# Minibinder variants against [ribosomal protein bS18]-alanine N-acetyltransferase

The target was [ribosomal protein bS18]-alanine N-acetyltransferase from Actinomycetes.

Target sequence: MTVFDALTRADATRCAELEAKLFAGDDPWPARAFLAELDAKHNRYIAARSDGVLVGYAGIARLGRMRPYEYEIHTIGVDPEFQGQGIGRRLLDDMLEFASGGTVFLEVRTDNEPAIALYESAGFVNIGLRKRYYRASGADAYTMQRLPQGGLT

Starting minibinder: RYNPEIDRFLDELRRRLFRYLNGDDDDDIDEDDYRYGFRLMAFKLEDEDGNDFVFVLFQGVEFIIYTEEGETDDEIIARVIKKIAELFV

The predicted pose of the binder on its target:
């Protein structure tokens, strides 16, 4: 059974291990980057755990001093051995619930077809290409945008 | 996935826009003042035809500015600030 709860400082090393596995050549985040994200006042980071072992993580930054906020999904990662089980979808849904009422941006590698399909299914659209966004690999990224999904009208 | 080591364009745009709107003072400006004092997102992007542009979302208003080959970040930022001034001042 997969449990979703807050990412903590104790998780930083494990997150860095998964980053290196998932994003080799794409400037994977070290443990100190996860710690910095957890220290930021307006970020939300969550973990997915299978039998107590972290198998996924996601994080989003809230920008602006007052509503409507703008948001930036900074990372979503799922252990390759646990992919295909809906964990990425559940992590994304948590981020989007946190970002309710605001515009959300993210960057995704242009050849990551499964992630792009997931984001498109959640209402993200490609707004352009960022050439050589990942320095080590030279890989391009799309910037994707999701407009507010409000029931406020 | 966000890569914080590469793109300083938005930070510089925020800093220069803050100075423009609040006067050209020599006072030290706290990073929190210009990073969180505006609702501002901006990205340097390329469209499907290979044309370079900058996407801007400022205070809920979106616009783009197509850029020319060889334009520097300083020149592009100046054009963005001018456009913001035209729309909001």
């Amino acid at each position: 059974m997969t449990v979703f709860d807050a990412l903590t400082r104790a998780d930083a090393t494990r997150c860095a291990e998964l980053e290196a596995k998932l994003f080799a050549g794409d400037d994977p985040w070290p443990a100190r980057a996860f710690l910095a994200e957890l220290d930021a006042k307006h970020n939300r980071y969550i973990a997915a755990r299978s039998d107590g072992v972290l198998v996924g993580y996601a994080g989003i930054a809230r920008l602006g001093r007052m509503r409507p906020y703008e948001y930036e999904i900074h990372t979503i990662g799922v252990d390759p051995e646990f992919q295909g089980q809906g964990i990425g979808r559940r992590l994304l849904d948590d981020m989007l619930e946190f970002a309710s009422g605001g515009t959300v941006f993210l960057e995704v590698r242009t050849d990551n077809e499964p992630a792009i399909a997931l984001y498109e299914s959640a209402g993200f659209v490609n707004i352009g290409l960022r050439k050589r966004y990942y320095r080590a690999s030279g890989a391009d990224a799309y910037t994707m945008q999701r407009l507010p999904q409000g029931g406020l009208t | 996935r966000y890569n914080p080591e590469i793109d300083r364009f938005l930070d510089e745009l925020r800093r220069r826009l803050f100075r423009y709107l609040n006067g050209d003072d020599d006072d030290d400006i706290d990073e929190d003042d210009y990073r969180y004092g505006f609702r501002l997102m901006a990205f340097k992007l390329e469209d499907e035809d290979g044309n370079d542009f900058v996407f801007v979302l400022f205070q809920g208003v979106e616009f783009i500015i197509y850029t020319e080959e060889g334009e520097t970040d300083d020149e592009i930022i100046a054009r963005v600030i001018k456009k913001i001034a035209e729309l909001f001042v």

All structures and outcomes below were computed, and none was confirmed by experiment.

## Y2N

Y2N improved predicted binding over the starting design. In the binder's N-terminal loop, Tyr2 had rested against target Glu72 and His74, with its backbone hydrogen-bonded to target Trp29 and His74. Asn2 kept those bonds and the His74 packing, while binder Pro4 came to lie against target Asp27. A small polar side chain may have let the loop settle more comfortably. This variant became the working design.

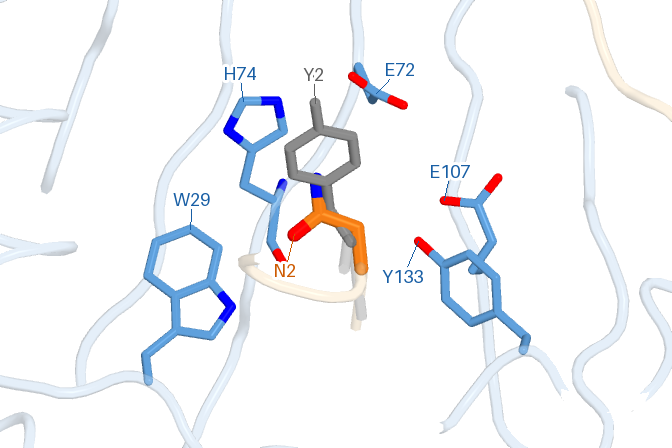
Y2N beside target Trp29, Glu72, His74, Glu107 and Tyr133, with the old side chain in gray, the new one in orange and target residues in blue. These views use one predicted model apiece and draw its polar contacts as dashes; the text follows the consensus of the predictions, so the two can differ.

## N3G and D33E

With N3G and D33E, the modelled hold on the target was firmer than the working design's. Binder Asn3 had hydrogen-bonded to target Asp27 and Tyr133 and packed against the latter. Gly3 retained only a backbone bond to Tyr133, but binder Asn2 gained a bond to target Glu72. In the binder's second helix, residue 33 only grazed target Arg65 as either Asp or Glu. Glycine's flexibility might have helped the loop, though neither change was tested alone. Both were carried forward.

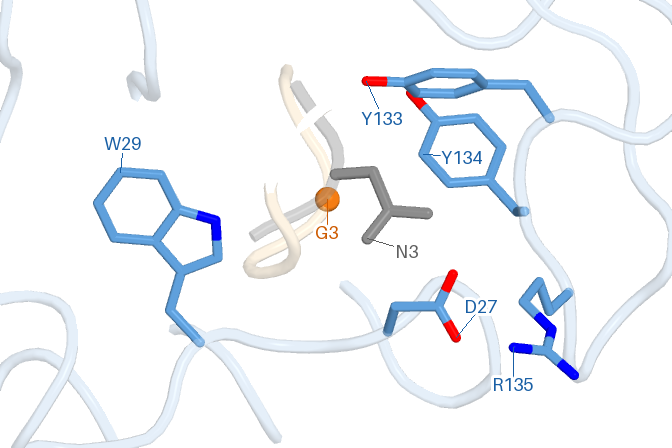
N3G with target Asp27, Trp29, Tyr133, Tyr134 and Arg135.

## L57V

The L57V variant was expected to bind less tightly than the working design. Leu57, on the binder's second strand, had packed against target Glu70, Thr103 and Phe105. Valine, one carbon shorter, only brushed Glu70 and Phe105, which suggested that this patch needed leucine's reach. Leu57 stayed.

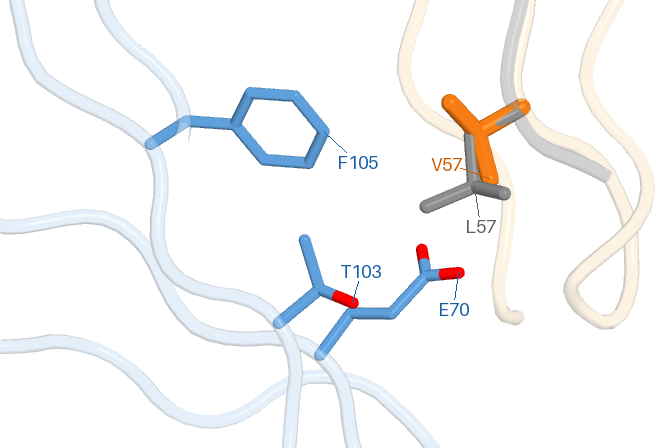
L57V with target Glu70, Thr103 and Phe105.

## R1Q and F43N

The variant with R1Q and F43N ranked far below the working design for predicted binding. Binder Arg1 had formed a salt bridge with target Glu19 and hydrogen bonds to the backbone of target Asp26 and Asp27. Neutral Gln1 reduced the bridge to a hydrogen bond and lost the bonds to the two aspartates, though it still lay against target Phe23 and Thr75.

On the binder's first strand, Phe43 had covered target Phe105 and Thr143, whereas the small, polar Asn43 made only glancing contacts. Either loss could have contributed, and both changes were dropped.

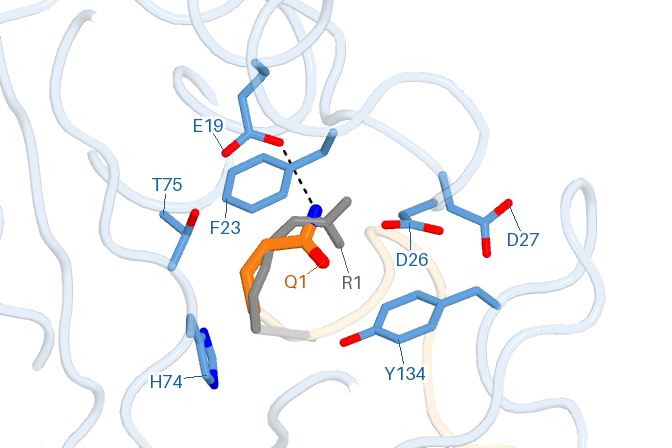
R1Q with target Glu19, Phe23, Asp26, Asp27, His74, Thr75 and Tyr134.

## E62K

E62K sharply weakened predicted affinity relative to the working design. Glu62, on the binder's third strand, had hydrogen-bonded to target Gln145, but Lys62 found no stable partner. A carboxylate can accept a hydrogen bond from a glutamine amide, which lysine cannot do. Elsewhere, binder Asn2 lost its bond to target Glu72 and binder Arg8 came close to the like-charged target Arg135, so the cost may not have been purely local. Glu62 was retained.

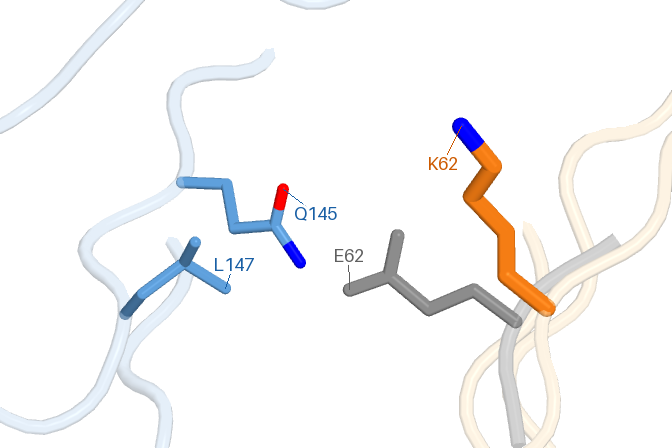
E62K with target Gln145 and Leu147.

## R39Y and L40K

R39Y with L40K made a poorer predicted binder than the working design. On the binder's first strand, Arg39 had lain against target Pro68 and Glu70 and hydrogen-bonded to the Pro68 backbone. Tyr39 kept Glu70 but shifted toward target Gly64 and Met66. Binder residue 40, scarcely involved as leucine, packed against target Leu63 as lysine and formed a salt bridge with target Glu72.

However, binder Gly3, Pro4 and Met41 lost their contacts with target Tyr133, Asp27 and Leu63, respectively. The new bridge apparently did not make up for the rearrangement, and neither change was kept.

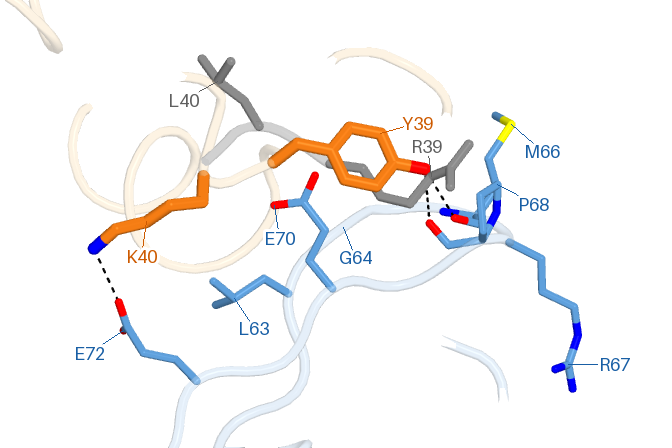
R39Y and L40K with target Leu63, Gly64, Met66, Arg67, Pro68, Glu70 and Glu72.

## F43V

With F43V, computed binding fell below that of the working design. Binder Val43 packed against target Arg130 instead of Phe105 and Thr143, and a new salt bridge between binder Arg14 and target Glu72 did not rescue the variant. Valine is hydrophobic, so greasiness alone seemed insufficient here. Like asparagine earlier, it probably lacked the size and flat face needed to cover Phe105. Phe43 remained.

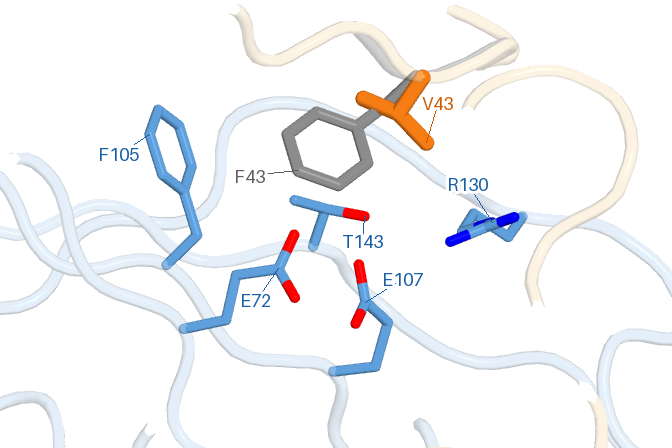
F43V with target Glu72, Phe105, Glu107, Arg130 and Thr143.

## R1F

The R1F variant's predicted grip was looser than the working design's. Binder Phe1 left the site by target Glu19, Phe23 and Thr75 and lay against target Pro30, Arg32 and Ala33. Its neighbor Asn2 lost its hydrogen bonds to target Trp29, Glu72 and His74. The bulky ring seemed to have pulled the loop off its backbone anchors, and the change was discarded.

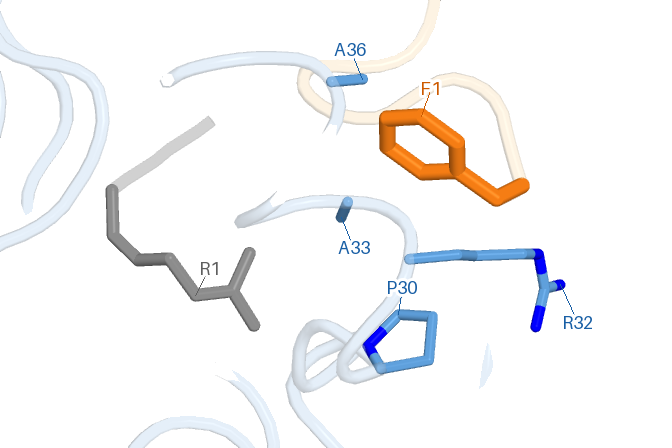
R1F with target Pro30, Arg32, Ala33 and Ala36, showing the old binder laid onto the new pose.

## G37F

G37F was predicted to bind less well than the working design. Gly37, in the loop before the binder's first strand, had made only faint contact with target Gly64 and Arg65. Phe37 packed against Arg65, but binder Tyr36 lost its backbone hydrogen bond to Gly64. Glycine may have permitted a turn that held that bond in place, and it was kept.

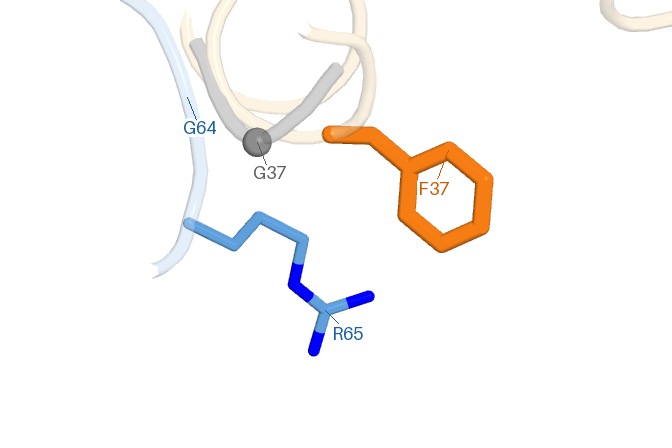
G37F with target Gly64 and Arg65.

## E33D and F55I

Against the working design, E33D with F55I placed much lower in modelled binding. Binder Asp33 formed a salt bridge with target Arg65, which Glu33 had only grazed. On the second strand, binder Phe55 had spanned target Phe105 and Ile127, while Ile55 reached only Ile127. Uncovering Phe105 was the likelier cause, in line with L57V and F43V, but this variant could not separate the two changes. Neither was adopted.

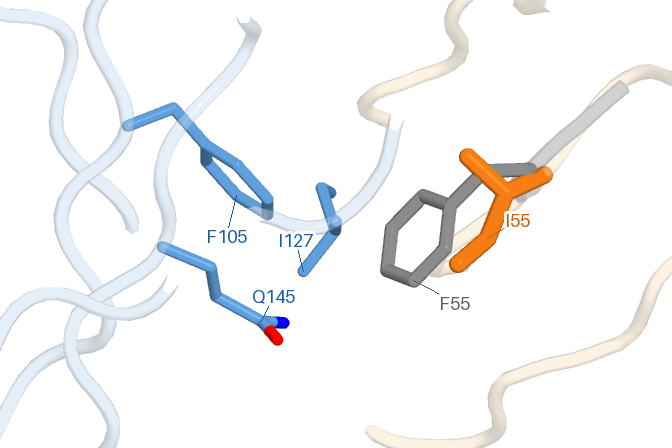
F55I with target Phe105, Ile127 and Gln145.

## E46Q

E46Q left predicted affinity about where the working design had it. Glu46, on the binder's first strand, had made a backbone-to-backbone hydrogen bond with target Leu129 and packed against Leu129 and Lys131. Gln46 kept the bond and the Lys131 contact, suggesting that the backbone mattered more than the charge. The working design kept Glu46.

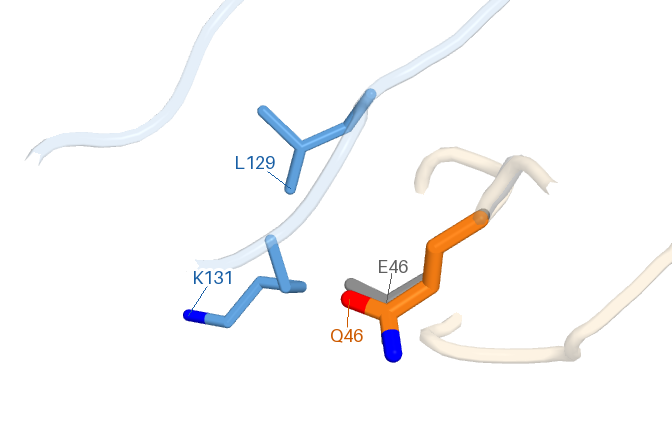
E46Q with target Leu129 and Lys131.

## R1A and M41F

The variant with R1A and M41F was a better predicted binder than the working design. Binder Ala1 gave up arginine's salt bridge, but its backbone hydrogen-bonded to target Glu19 and Thr75, and it packed against target Trp29. The loop reseated, with binder Asn2 bonding to target Glu107 and Tyr134, and binder Gly3 to target Trp29.

On the first strand, binder Met41 had touched target Leu63 and Phe105. Phe41 kept both and extended across target Glu70, Tyr71 and Glu72. Either the broader ring or the reseated loop could have produced the gain, and both changes entered the working design.

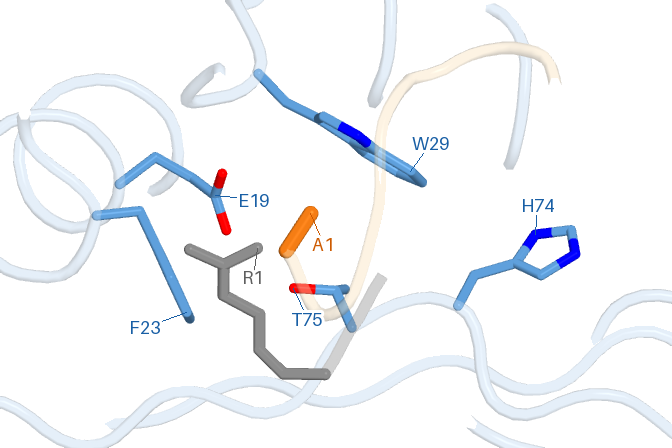
R1A with target Glu19, Phe23, Trp29, His74 and Thr75, showing the old binder laid onto the new pose.

## E5Y and E46W

With E5Y and E46W, modelled binding held roughly level with the working design. In the N-terminal loop, binder Glu5 had packed against target Trp29 and Ala33 and formed a salt bridge with target Arg32. Tyr5 kept the packing and exchanged the bridge for a hydrogen bond to target Glu37, perhaps an even trade. Binder Trp46 reproduced glutamate's contacts with target Leu129 and Lys131, again pointing to a tolerant position. Neither change was carried forward.

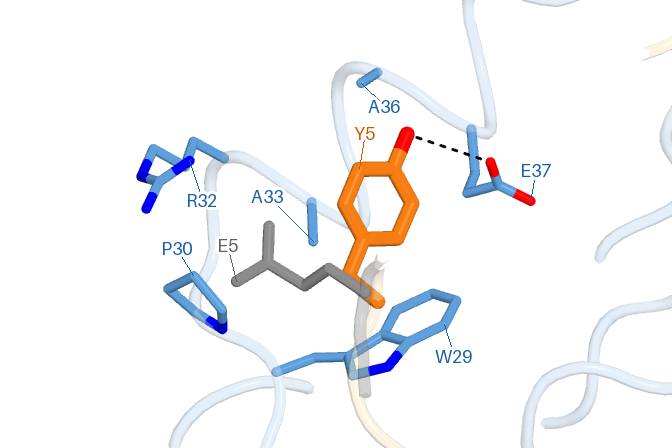
E5Y with target Trp29, Pro30, Arg32, Ala33, Ala36 and Glu37.

## A1V and Y36E

A1V with Y36E gave a weaker computed hold than the working design. Binder Val1 moved in among target Ile73, Thr75, Ile76, Leu106 and Tyr119, while binder Asn2 lost its bonds to target His74 and Glu107. In the second helix, binder Glu36 kept the backbone bond to target Gly64 but lacked tyrosine's packing against target Ala40. The displaced loop, the missing ring or both may have outweighed valine's new contacts. Both changes were dropped.

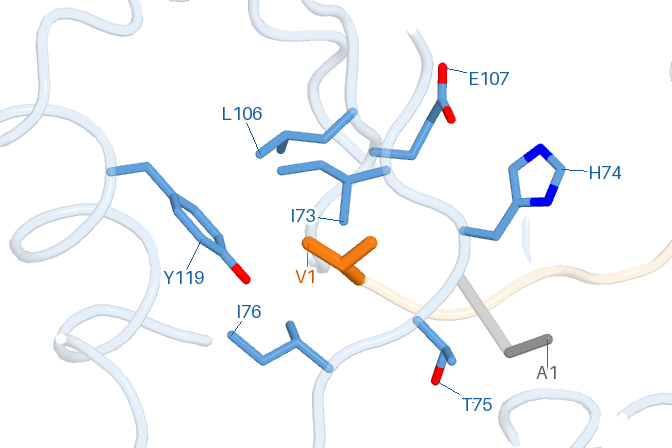
A1V with target Ile73, His74, Thr75, Ile76, Leu106, Glu107 and Tyr119, showing the old binder laid onto the new pose.

## E5D and K44S

The variant with E5D and K44S was expected to bind more weakly than the working design. The shorter binder Asp5 lost target Trp29, Ala33 and Arg32 and sat near the like-charged target Asp27. Binder Ala1 also lost its hold on target Glu19, Trp29 and Thr75. On the first strand, binder residue 44 only skimmed target Leu129 and Arg130 as either Lys or Ser. The contacts therefore pointed to E5D, without isolating it. Neither change was kept.

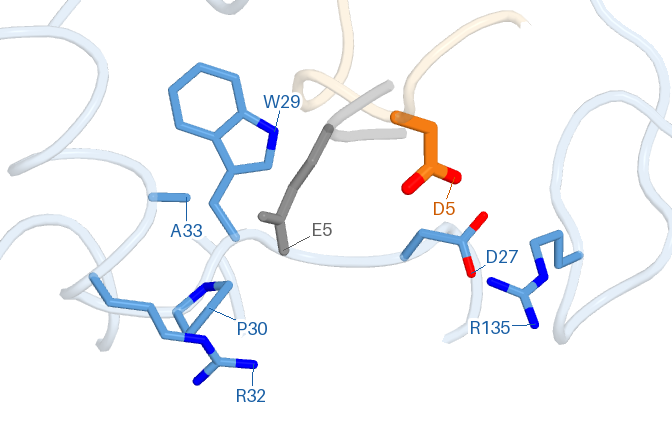
E5D with target Asp27, Trp29, Pro30, Arg32, Ala33 and Arg135.

## Final design

The best design carried R1A, Y2N, N3G, D33E and M41F. It was predicted to bind far better than the starting design, and its interface was modelled with confidence.

Final sequence: ANGPEIDRFLDELRRRLFRYLNGDDDDDIDEDEYRYGFRLFAFKLEDEDGNDFVFVLFQGVEFIIYTEEGETDDEIIARVIKKIAELFV

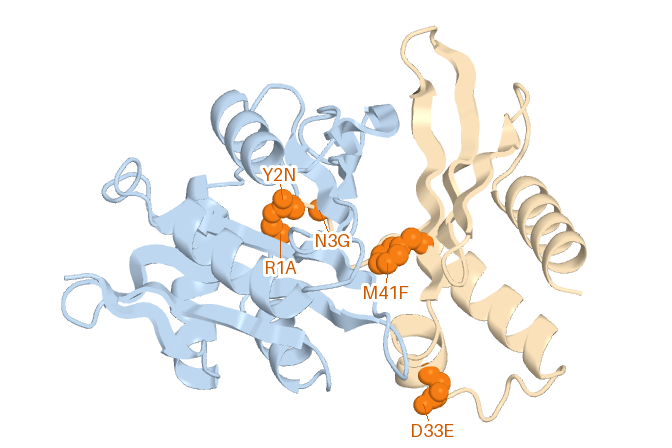
The whole final complex, with the target in pale blue, the binder in pale orange and side chains that differ from the start as orange spheres.

## What the predictions favored

The predictions favored large hydrophobic side chains around target Phe105, supplied by binder Phe41, Phe43, Phe55 and Leu57. Every variant that shrank position 43, 55 or 57 fared worse.

At the binder's N-terminus, they favored small residues, Ala1, Asn2 and Gly3, that allowed backbone hydrogen bonds to target Glu19, Thr75, His74 and Trp29. Binder position 5 appeared to need enough length to reach target Trp29 and Ala33, as Glu and Tyr had.

Around the edges, the preferred design kept binder Glu62 for target Gln145, Arg39 for target Pro68 and Glu70, and Tyr36 and Gly37 beside target Gly64. Binder position 46 accepted Glu, Gln or Trp, each preserving the backbone bond to target Leu129.

The changes to avoid were those that uncovered target Phe105, reversed the charge at binder position 62, or gained a side-chain contact at the expense of backbone hydrogen bonds, as phenylalanine did at binder positions 1 and 37.